# Reshaping a nanobody against an MBL fold hydrolase

A phenylalanine sits among leucines and a methionine on a helix of this target, an MBL fold hydrolase from Thermoproteaceae. That greasy stretch, together with nearby loops bearing aspartates and histidines, formed the site for a 122-residue nanobody.

Target sequence: MEVYIIKGMSNSYLTSDGVLIDAGAKADNVIKTTKEHGIGIKYLFITHYHIDHIRYAWSIAKAFNCRVVASIPESAIIEGREKPRNAGLLQSLFSSMVRVKSVNVDIKVNDGEAIEGYRAVYAPGHTPGSTAYLKGDLLFSGDAVVERGGKPALPPRMFTLDVGKATESFNKLLSLRPRTIYPGHGSPISLGT

Starting nanobody: DVQLVESGGGLVQAGGSLRLSCAASGFTIIDYIMYWGRQAPGKGREWVSGIAGPRGNTAYASSVKGRFTISRDNAKNTLYLQMNNLKPEDTALYYCARFDIKRRYSDDADYWGQGTQVTVSS

This is the structural model for those sequences.
């Protein structure tokens, strides 16, 4: 399976089987990448509700008429039915700088539920319902695991609602022994399992 | 060159007021998250207050909310902190800082001023 990184406010990942993970990349760049590789998008998977991961979700969903997938607790905020919970000063200020259009979540997943072989792995802490997606040995971690200095790292404390839970989730995700981690920020991490 | 130069610190009695300024050069402050931090002797850095975006949205640490007011003058490229009802525990080196929103995956600012000392006597 091929995975293409599309840079933006956060990383978006296009998979050769028609999944886009997170919506930090502009819809025009996503369209360009799909055309370059001859790939359609059937699903948009969202890891968590932070604005840099959902910024273009509405426009991408509209452009591809794809189904939006997210965890149940993230969905209320992504749909605009609840206010986001911001952990700290910097997250609150960052959220105030950008406006994001709400998008419907077509498939609301529980922990362990699989869509197209992508297993939702609940990884709370950064946000209450932060979710990674595991396809085989490939882990799309959002911000539950980021890349720093070539290694897996915790997300910054200033953007993390519950650092203790985020630490537990980080360790949980690494215990899955993925071969490659595709983080929301930084470069893909090869662990060679 | 990016520079941040703080001024307005000094010695003040408890209950008093001070107004800090931070003159910025080499960039336009409206394009960044700007904030004030402080560091007391023997303690870690503490976020005090920040301001961001075209509307000037603000945020405050709970320890200063209601007493301190952050503001900016975009035409002068200058950040301010109005500090009222000062307490001895507010004694610290106060510094302004710039945070690039694209570097949000670090807890560190990308540029700091040298700071201005505020000392509050009881």
């Amino acid at each position: 399976m091929e995975v293409y990184i599309i840079k933006g406010m956060s990383n978006s990942y296009l998979t050769s089987d028609g999944v886009l993970i997170d919506a930090g990349a502009k819809a025009d760049n996503v369209i360009k990448t799909t055309k370059e590789h001859g790939i359609g998008i059937k699903y948009l998977f969202i890891t968590h509700y932070h604005i840099d991961h959902i910024r273009y979700a509405w426009s991408i969903a509209k452009a591809f008429n794809c189904r939006v997938v997210a965890s149940i607790p993230e969905s209320a905020i992504i749909e605009g039915r609840e206010k986001p919970r911001n952990a700290g000063l910097l997250q609150s200020l960052f959220s105030s700088m950008v406006r994001v259009k709400s998008v419907n979540v077509d498939i609301k997943v529980n922990d362990g539920e699989a869509i197209e072989g992508y297993r939702a792995v609940y990884a709370p802490g950064h946000t209450p319902g932060s979710t990674a997606y595991l396809k085989g040995d490939l882990l799309f971690s959002g911000d539950a695991v980021v890349e720093r200095g070539g290694k897996p790292a915790l997300p910054p404390r200033m953007f993390t609602l519950d650092v203790g839970k985020a630490t537990e989730s980080f360790n949980k995700l690494l215990s899955l022994r993925p071969r490659t981690i595709y983080p929301g920020h930084g470069s893909p991490i090869s662990l060679g399992t | 060159d990016v520079q941040l130069v703080e001024s307005g610190g000094g010695l003040v009695q408890a209950g008093g007021s001070l107004r800090l300024s931070c003159a910025a050069s080499g960039f336009t402050i409206i394009d960044y998250i700007m904030y004030w931090g402080r560091q007391a002797p023997g303690k870690g850095r503490e976020w005090v207050s920040g301001i961001a975006g075209p509307r000037g949205n603000t945020a405050y640490a709970s320890s200063v909310k209601g007493r301190f007011t952050i503001s900016r003058d975009n035409a002068k490229n200058t950040l301010y902190l109005q500090m009222n009802n000062l307490k001895p525990e507010d004694t610290a080196l106060y510094y302004c800082a710039r945070f690039d929103i694209k570097r949000r995956y670090s807890d560190d600012a990308d540029y700091w001023g040298q700071g201005t000392q505020v000392t509050v006597s009881s």

A script made one replacement at a time in the best design so far, called the reference. Every structure and every verdict on binding came from computation, not measurement. Residues are numbered sequentially along each chain, not by an antibody scheme.

## Asn57→Ser

Grafting Asn57→Ser onto the starting nanobody left its predicted grip about the same. The CDR2 asparagine had rested against the target's Ser96, whereas serine only grazed Ser96 and Leu93. That contact apparently mattered little, and the reference stayed.

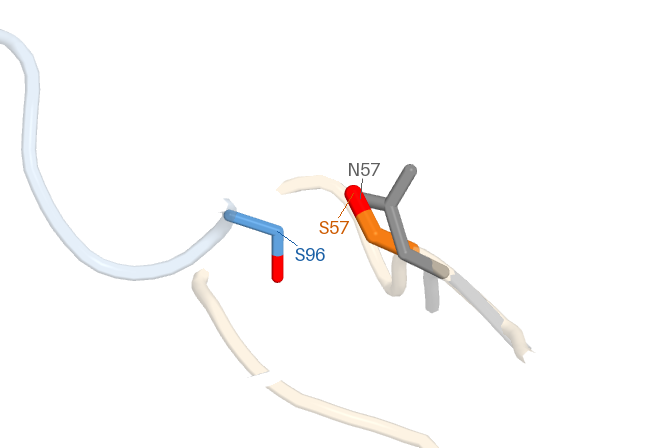
Asn57→Ser beside target Ser96, with the old side chain gray, the new one orange and the target blue. Only one of the repeated predictions is pictured each time, with dashes for its possible hydrogen bonds; only those that persist from model to model count as bonds in the text.

## Arg104→Phe

The Arg104→Phe variant lost predicted affinity and was dropped. In CDR3, arginine had formed a salt bridge with target Asp52 and lain against Phe94 and Phe159. Phenylalanine touched all three without pairing charges, and its rigid ring may have fitted less comfortably than a flexible chain.

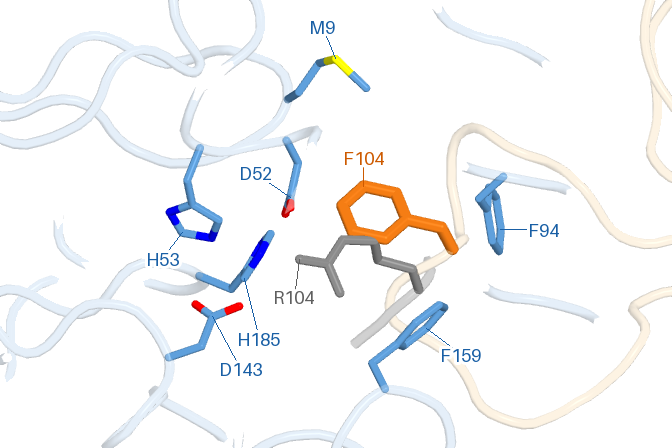
Arg104→Phe among target residues including Asp52, Phe94 and Phe159.

## Asp107→Trp

For Asp107→Trp, also in CDR3, the affinity prediction came back flat. Aspartate had hydrogen-bonded to the backbone of target Arg157 and Met158. In a shifted pose, tryptophan instead bonded to His185 and lay against Asp143, Pro155, Pro156 and Phe159. The trade seemed roughly even, so aspartate stayed.

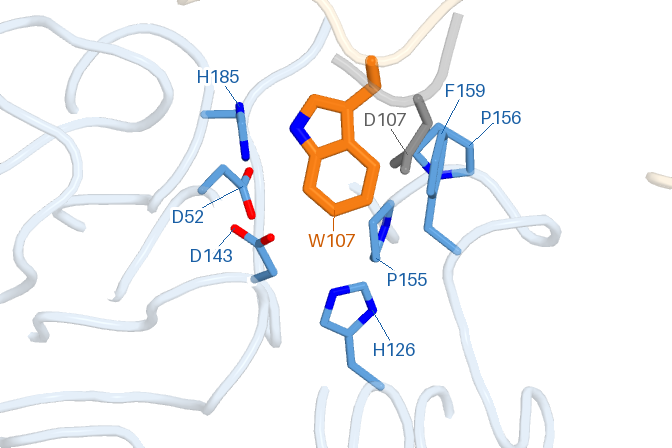
Asp107→Trp near target Asp143, Pro156, Phe159 and His185, with the old binder laid onto the new pose.

## Tyr105→Phe

Putting Tyr105→Phe into CDR3 left the modelled grip essentially unchanged. Removing the hydroxyl cost a hydrogen bond to target Asp143, but the ring still met Asp143, Val146, Pro156 and His185. The hydroxyl therefore looked dispensable, though the reference kept it.

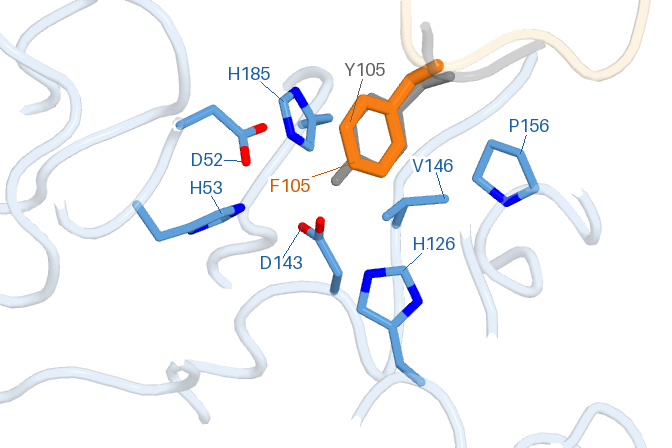
Tyr105→Phe with target residues including Asp143, Val146, Pro156 and His185.

## Gly50→Tyr

The Gly50→Tyr variant suffered a large loss of predicted affinity and was discarded. This CDR2 glycine had only brushed target Leu93, and with tyrosine the binder could not be placed reliably. The position may lack room for a side chain, or need glycine's backbone freedom.

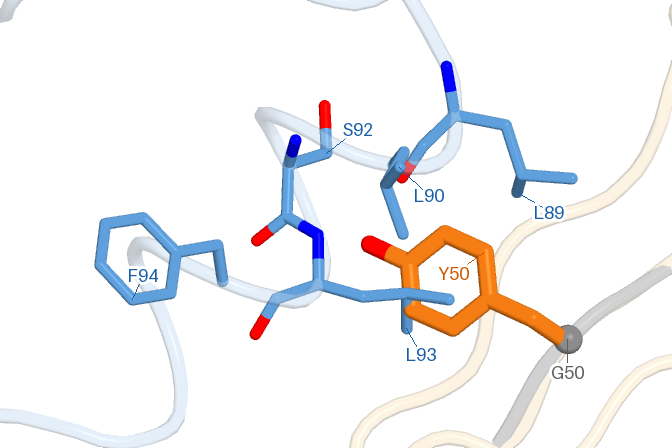
Gly50→Tyr laid onto the earlier design's pose, near target Leu90, Leu93 and Phe94.

## Ile33→Val

With Ile33→Val in CDR1, computed affinity held level. Isoleucine had touched Leu90, Leu93, Phe94 and Met97 on the target helix, and the shorter valine reached all but Met97. A branched hydrophobic side chain seemed sufficient, and the reference was unchanged.

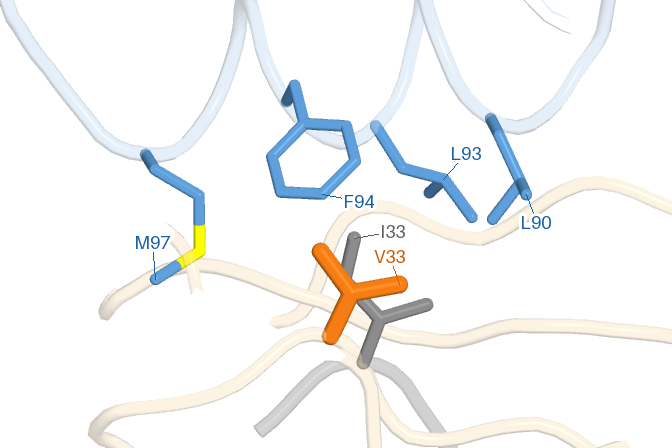
Ile33→Val facing target Leu90, Leu93, Phe94 and Met97.

## Ala59→Asn

Grafting Ala59→Asn onto the reference greatly improved its predicted grip. The CDR2 alanine had simply leaned on target Leu89 and Leu93. Asparagine kept the Leu93 contact and hydrogen-bonded to Ser92 and the backbone of Leu89.

The binder's Tyr35 also gained a bond to that backbone and contacts with target Leu90 and Leu93, while binder Phe99 left target Phe159. An amide can both donate and accept hydrogen bonds, which probably suited the polar groups on this otherwise oily helix. This design became the reference.

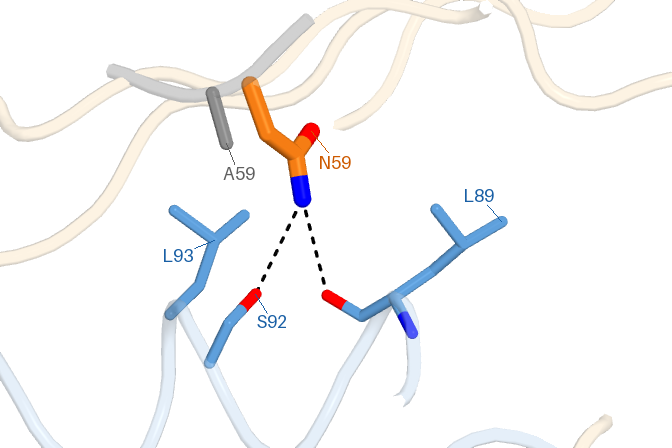
Ala59→Asn beside target Leu89, Ser92 and Leu93.

## Ile101→Tyr

The Ile101→Tyr variant lost modelled affinity and was set aside. In CDR3, isoleucine had nestled against target Leu90, Phe94 and Phe159. Tyrosine met Phe94 and Met97 instead, and the binder's Ala52 lost its own contact with Met97. The longer, flatter side chain perhaps matched this hydrophobic cluster less well.

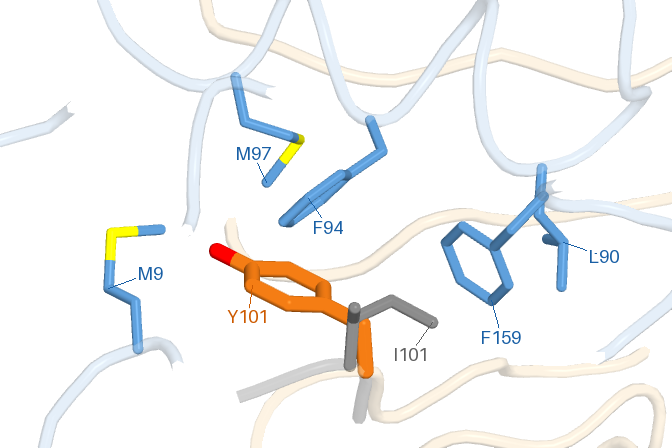
Ile101→Tyr among target Met9, Leu90, Phe94, Met97 and Phe159.

## Gly50→Ser

For Gly50→Ser, the affinity prediction fell steeply. Glycine's faint touch on target Leu93 again gave way to a complex with no dependable pose, leaving no new contacts to interpret. Even a small side chain seemed to disturb the local packing or backbone shape, so glycine stayed.

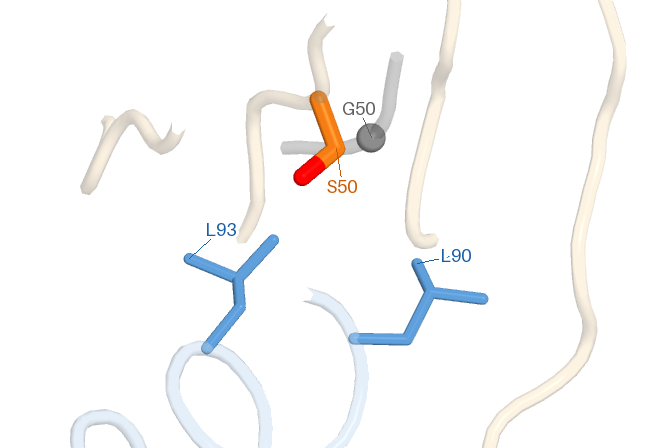
Gly50→Ser near target Leu90 and Leu93.

## Thr58→Ile

Introducing Thr58→Ile into CDR2 loosened the predicted grip. Both side chains only skimmed target Leu93, so the contacts did not explain the loss. Threonine was retained.

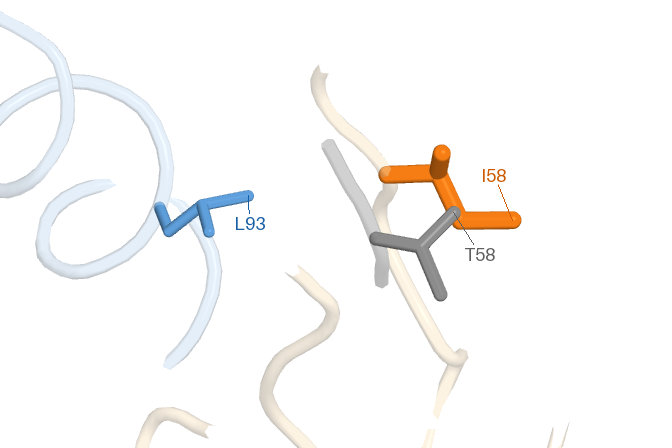
Thr58→Ile beside target Leu93.

## Tyr105→Gln

The Tyr105→Gln variant lost computed affinity and was not kept. In this reference, tyrosine hydrogen-bonded to target His126 and Asp143 and pressed against Pro156, Phe159 and His185. Glutamine retained the His185 contact but made its hydrogen bonds with Glu147 and Arg148.

Elsewhere, the binder's Trp47 took over helix contacts from Tyr35. Since phenylalanine had been tolerated at binder position 105, the missing ring was a likelier cause than the missing hydroxyl.

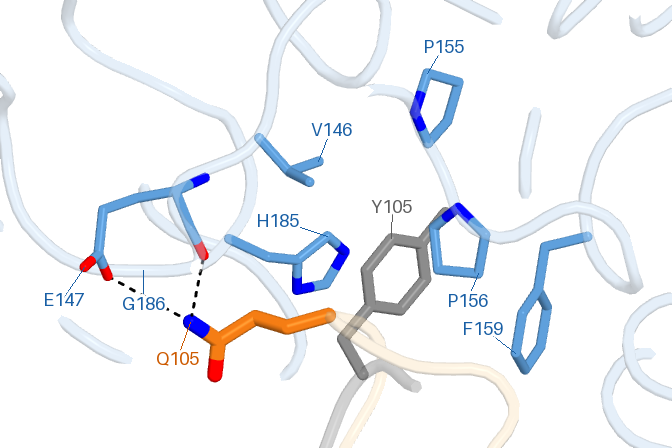
Tyr105→Gln with target residues including Glu147, Pro156, Phe159 and His185.

## Asp110→Thr

With Asp110→Thr in CDR3, predicted affinity went up, and this design became the reference. Neither side chain touched the target consistently, but the pose shifted. The binder's framework Trp47 gained contacts with target Leu90 and Leu93, and binder Asn59 settled against target Leu89, while binder Ile33 and Tyr35 gave up some helix contacts. The benefit was presumably indirect, with no single contact accounting for it.

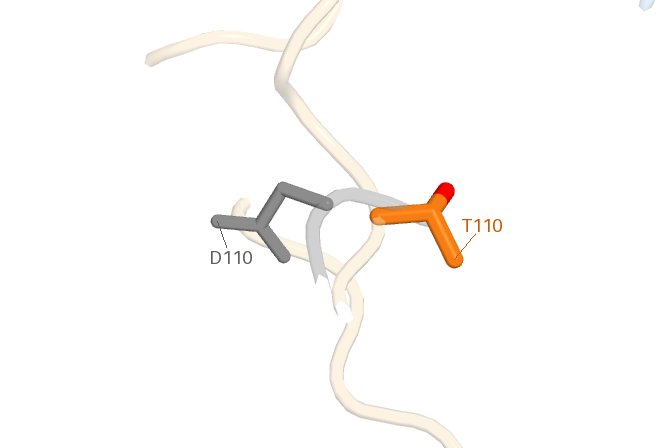
Asp110→Thr with the old binder laid onto the new pose and no target residue close enough to draw.

## Ala52→Glu

Adding Ala52→Glu to the reference made no appreciable difference to its expected grip. Like alanine, the CDR2 glutamate lay against target Leu93 and Met97, possibly through the nonpolar part of its chain. The binder's Pro54 and Arg55 also reached target Met97, but without a net gain, so alanine stayed.

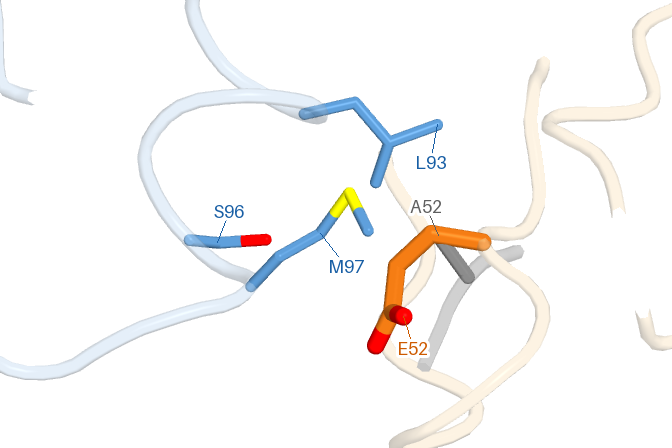
Ala52→Glu beside target Leu93, Ser96 and Met97.

## Arg104→Trp

The Arg104→Trp variant lost predicted affinity and was dropped. Tryptophan preserved contacts with target Asp52, Phe94 and Phe159 and added His185, but gave up the Asp52 salt bridge and a hydrogen bond to Met9's backbone. As with phenylalanine, a stiff aromatic group may have fitted too poorly to repay what was lost.

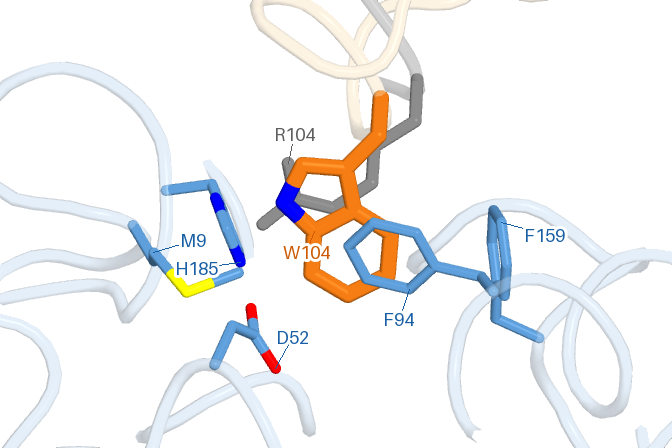
Arg104→Trp among target Met9, Asp52, Phe94, Phe159 and His185.

## Ile33→Pro

For Ile33→Pro, the affinity prediction pointed down. Of isoleucine's contacts with target Leu90, Phe94 and Met97, only the last survived. Proline curls back onto its own backbone, so it probably covered less of the helix than isoleucine or valine and may have distorted CDR1. Isoleucine remained.

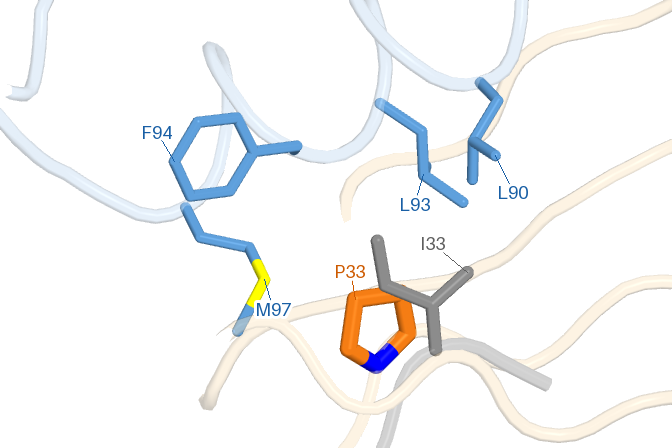
Ile33→Pro facing target Leu90, Leu93, Phe94 and Met97.

## Arg104→Met

Grafting Arg104→Met onto the reference improved its modelled grip, and the replacement was carried forward. Methionine lost arginine's salt bridge and backbone hydrogen bond but still touched target Asp52, Phe94 and Phe159. Among other adjustments, binder Ile33 regained target Leu93, binder Asn59 bonded to target Ser92, and binder Phe99 reached target Phe94.

The charge thus appeared unnecessary. Methionine is unbranched and flexible like arginine, and may have settled against the target's phenylalanines in a way that rigid rings could not.

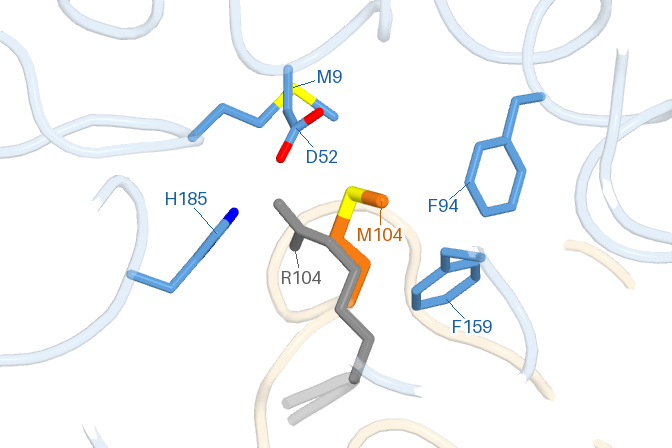
Arg104→Met among target Met9, Asp52, Phe94, Phe159 and His185.

## Ile30→Met

The Ile30→Met variant kept roughly the same predicted affinity. Either CDR1 side chain made only glancing contact with target Met97, suggesting a peripheral position. The reference stood.

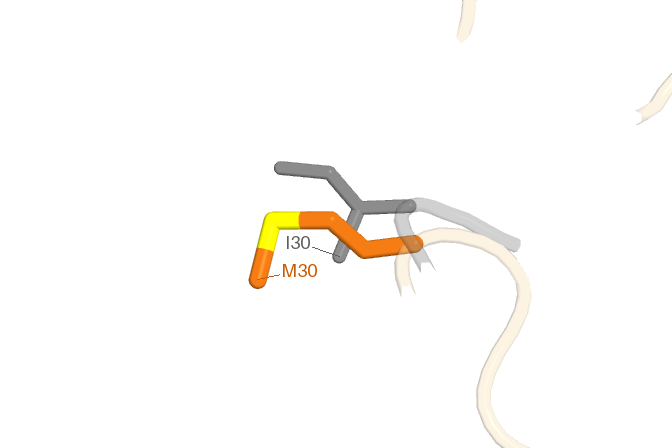
Ile30→Met, with no target residue close enough to draw.

## The resulting nanobody

The best design combined Ala59→Asn, Asp110→Thr and Arg104→Met. It had a confidently modelled interface and was predicted to bind far better than the starting nanobody.

Final sequence: DVQLVESGGGLVQAGGSLRLSCAASGFTIIDYIMYWGRQAPGKGREWVSGIAGPRGNTNYASSVKGRFTISRDNAKNTLYLQMNNLKPEDTALYYCARFDIKRMYSDDATYWGQGTQVTVSS

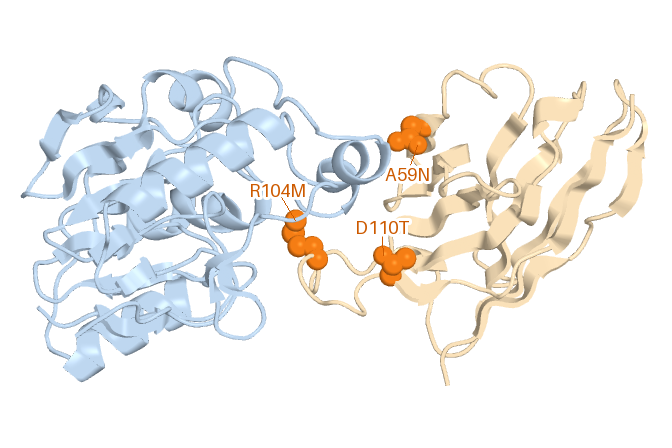
The whole final complex, with the target pale blue, the binder pale orange and the side chains from Ala59→Asn, Arg104→Met and Asp110→Thr as orange spheres.

## What this target wants from a binder

The predictions favored hydrophobic cover for the target helix from Leu89 to Met97, supplied by the binder's Ile33, Trp47, Ala52, Phe99 and Ile101. Branched aliphatic side chains suited binder positions 33 and 101. The largest gain came from asparagine at 59, which hydrogen-bonded to target Ser92 and the Leu89 backbone.

Toward the target's loops, the models preferred flexible, nonpolar methionine at binder position 104 and an aromatic ring at 105, lying against target Asp143, Pro156 and His185. Away from direct contact, they favored threonine over aspartate at binder position 110.

The predictions argued against aromatic rings at binder position 104, proline at 33, isoleucine at 58, tyrosine at 101 and glutamine at 105. Above all, they favored keeping the binder's Gly50, where both a small and a large side chain sharply reduced computed affinity.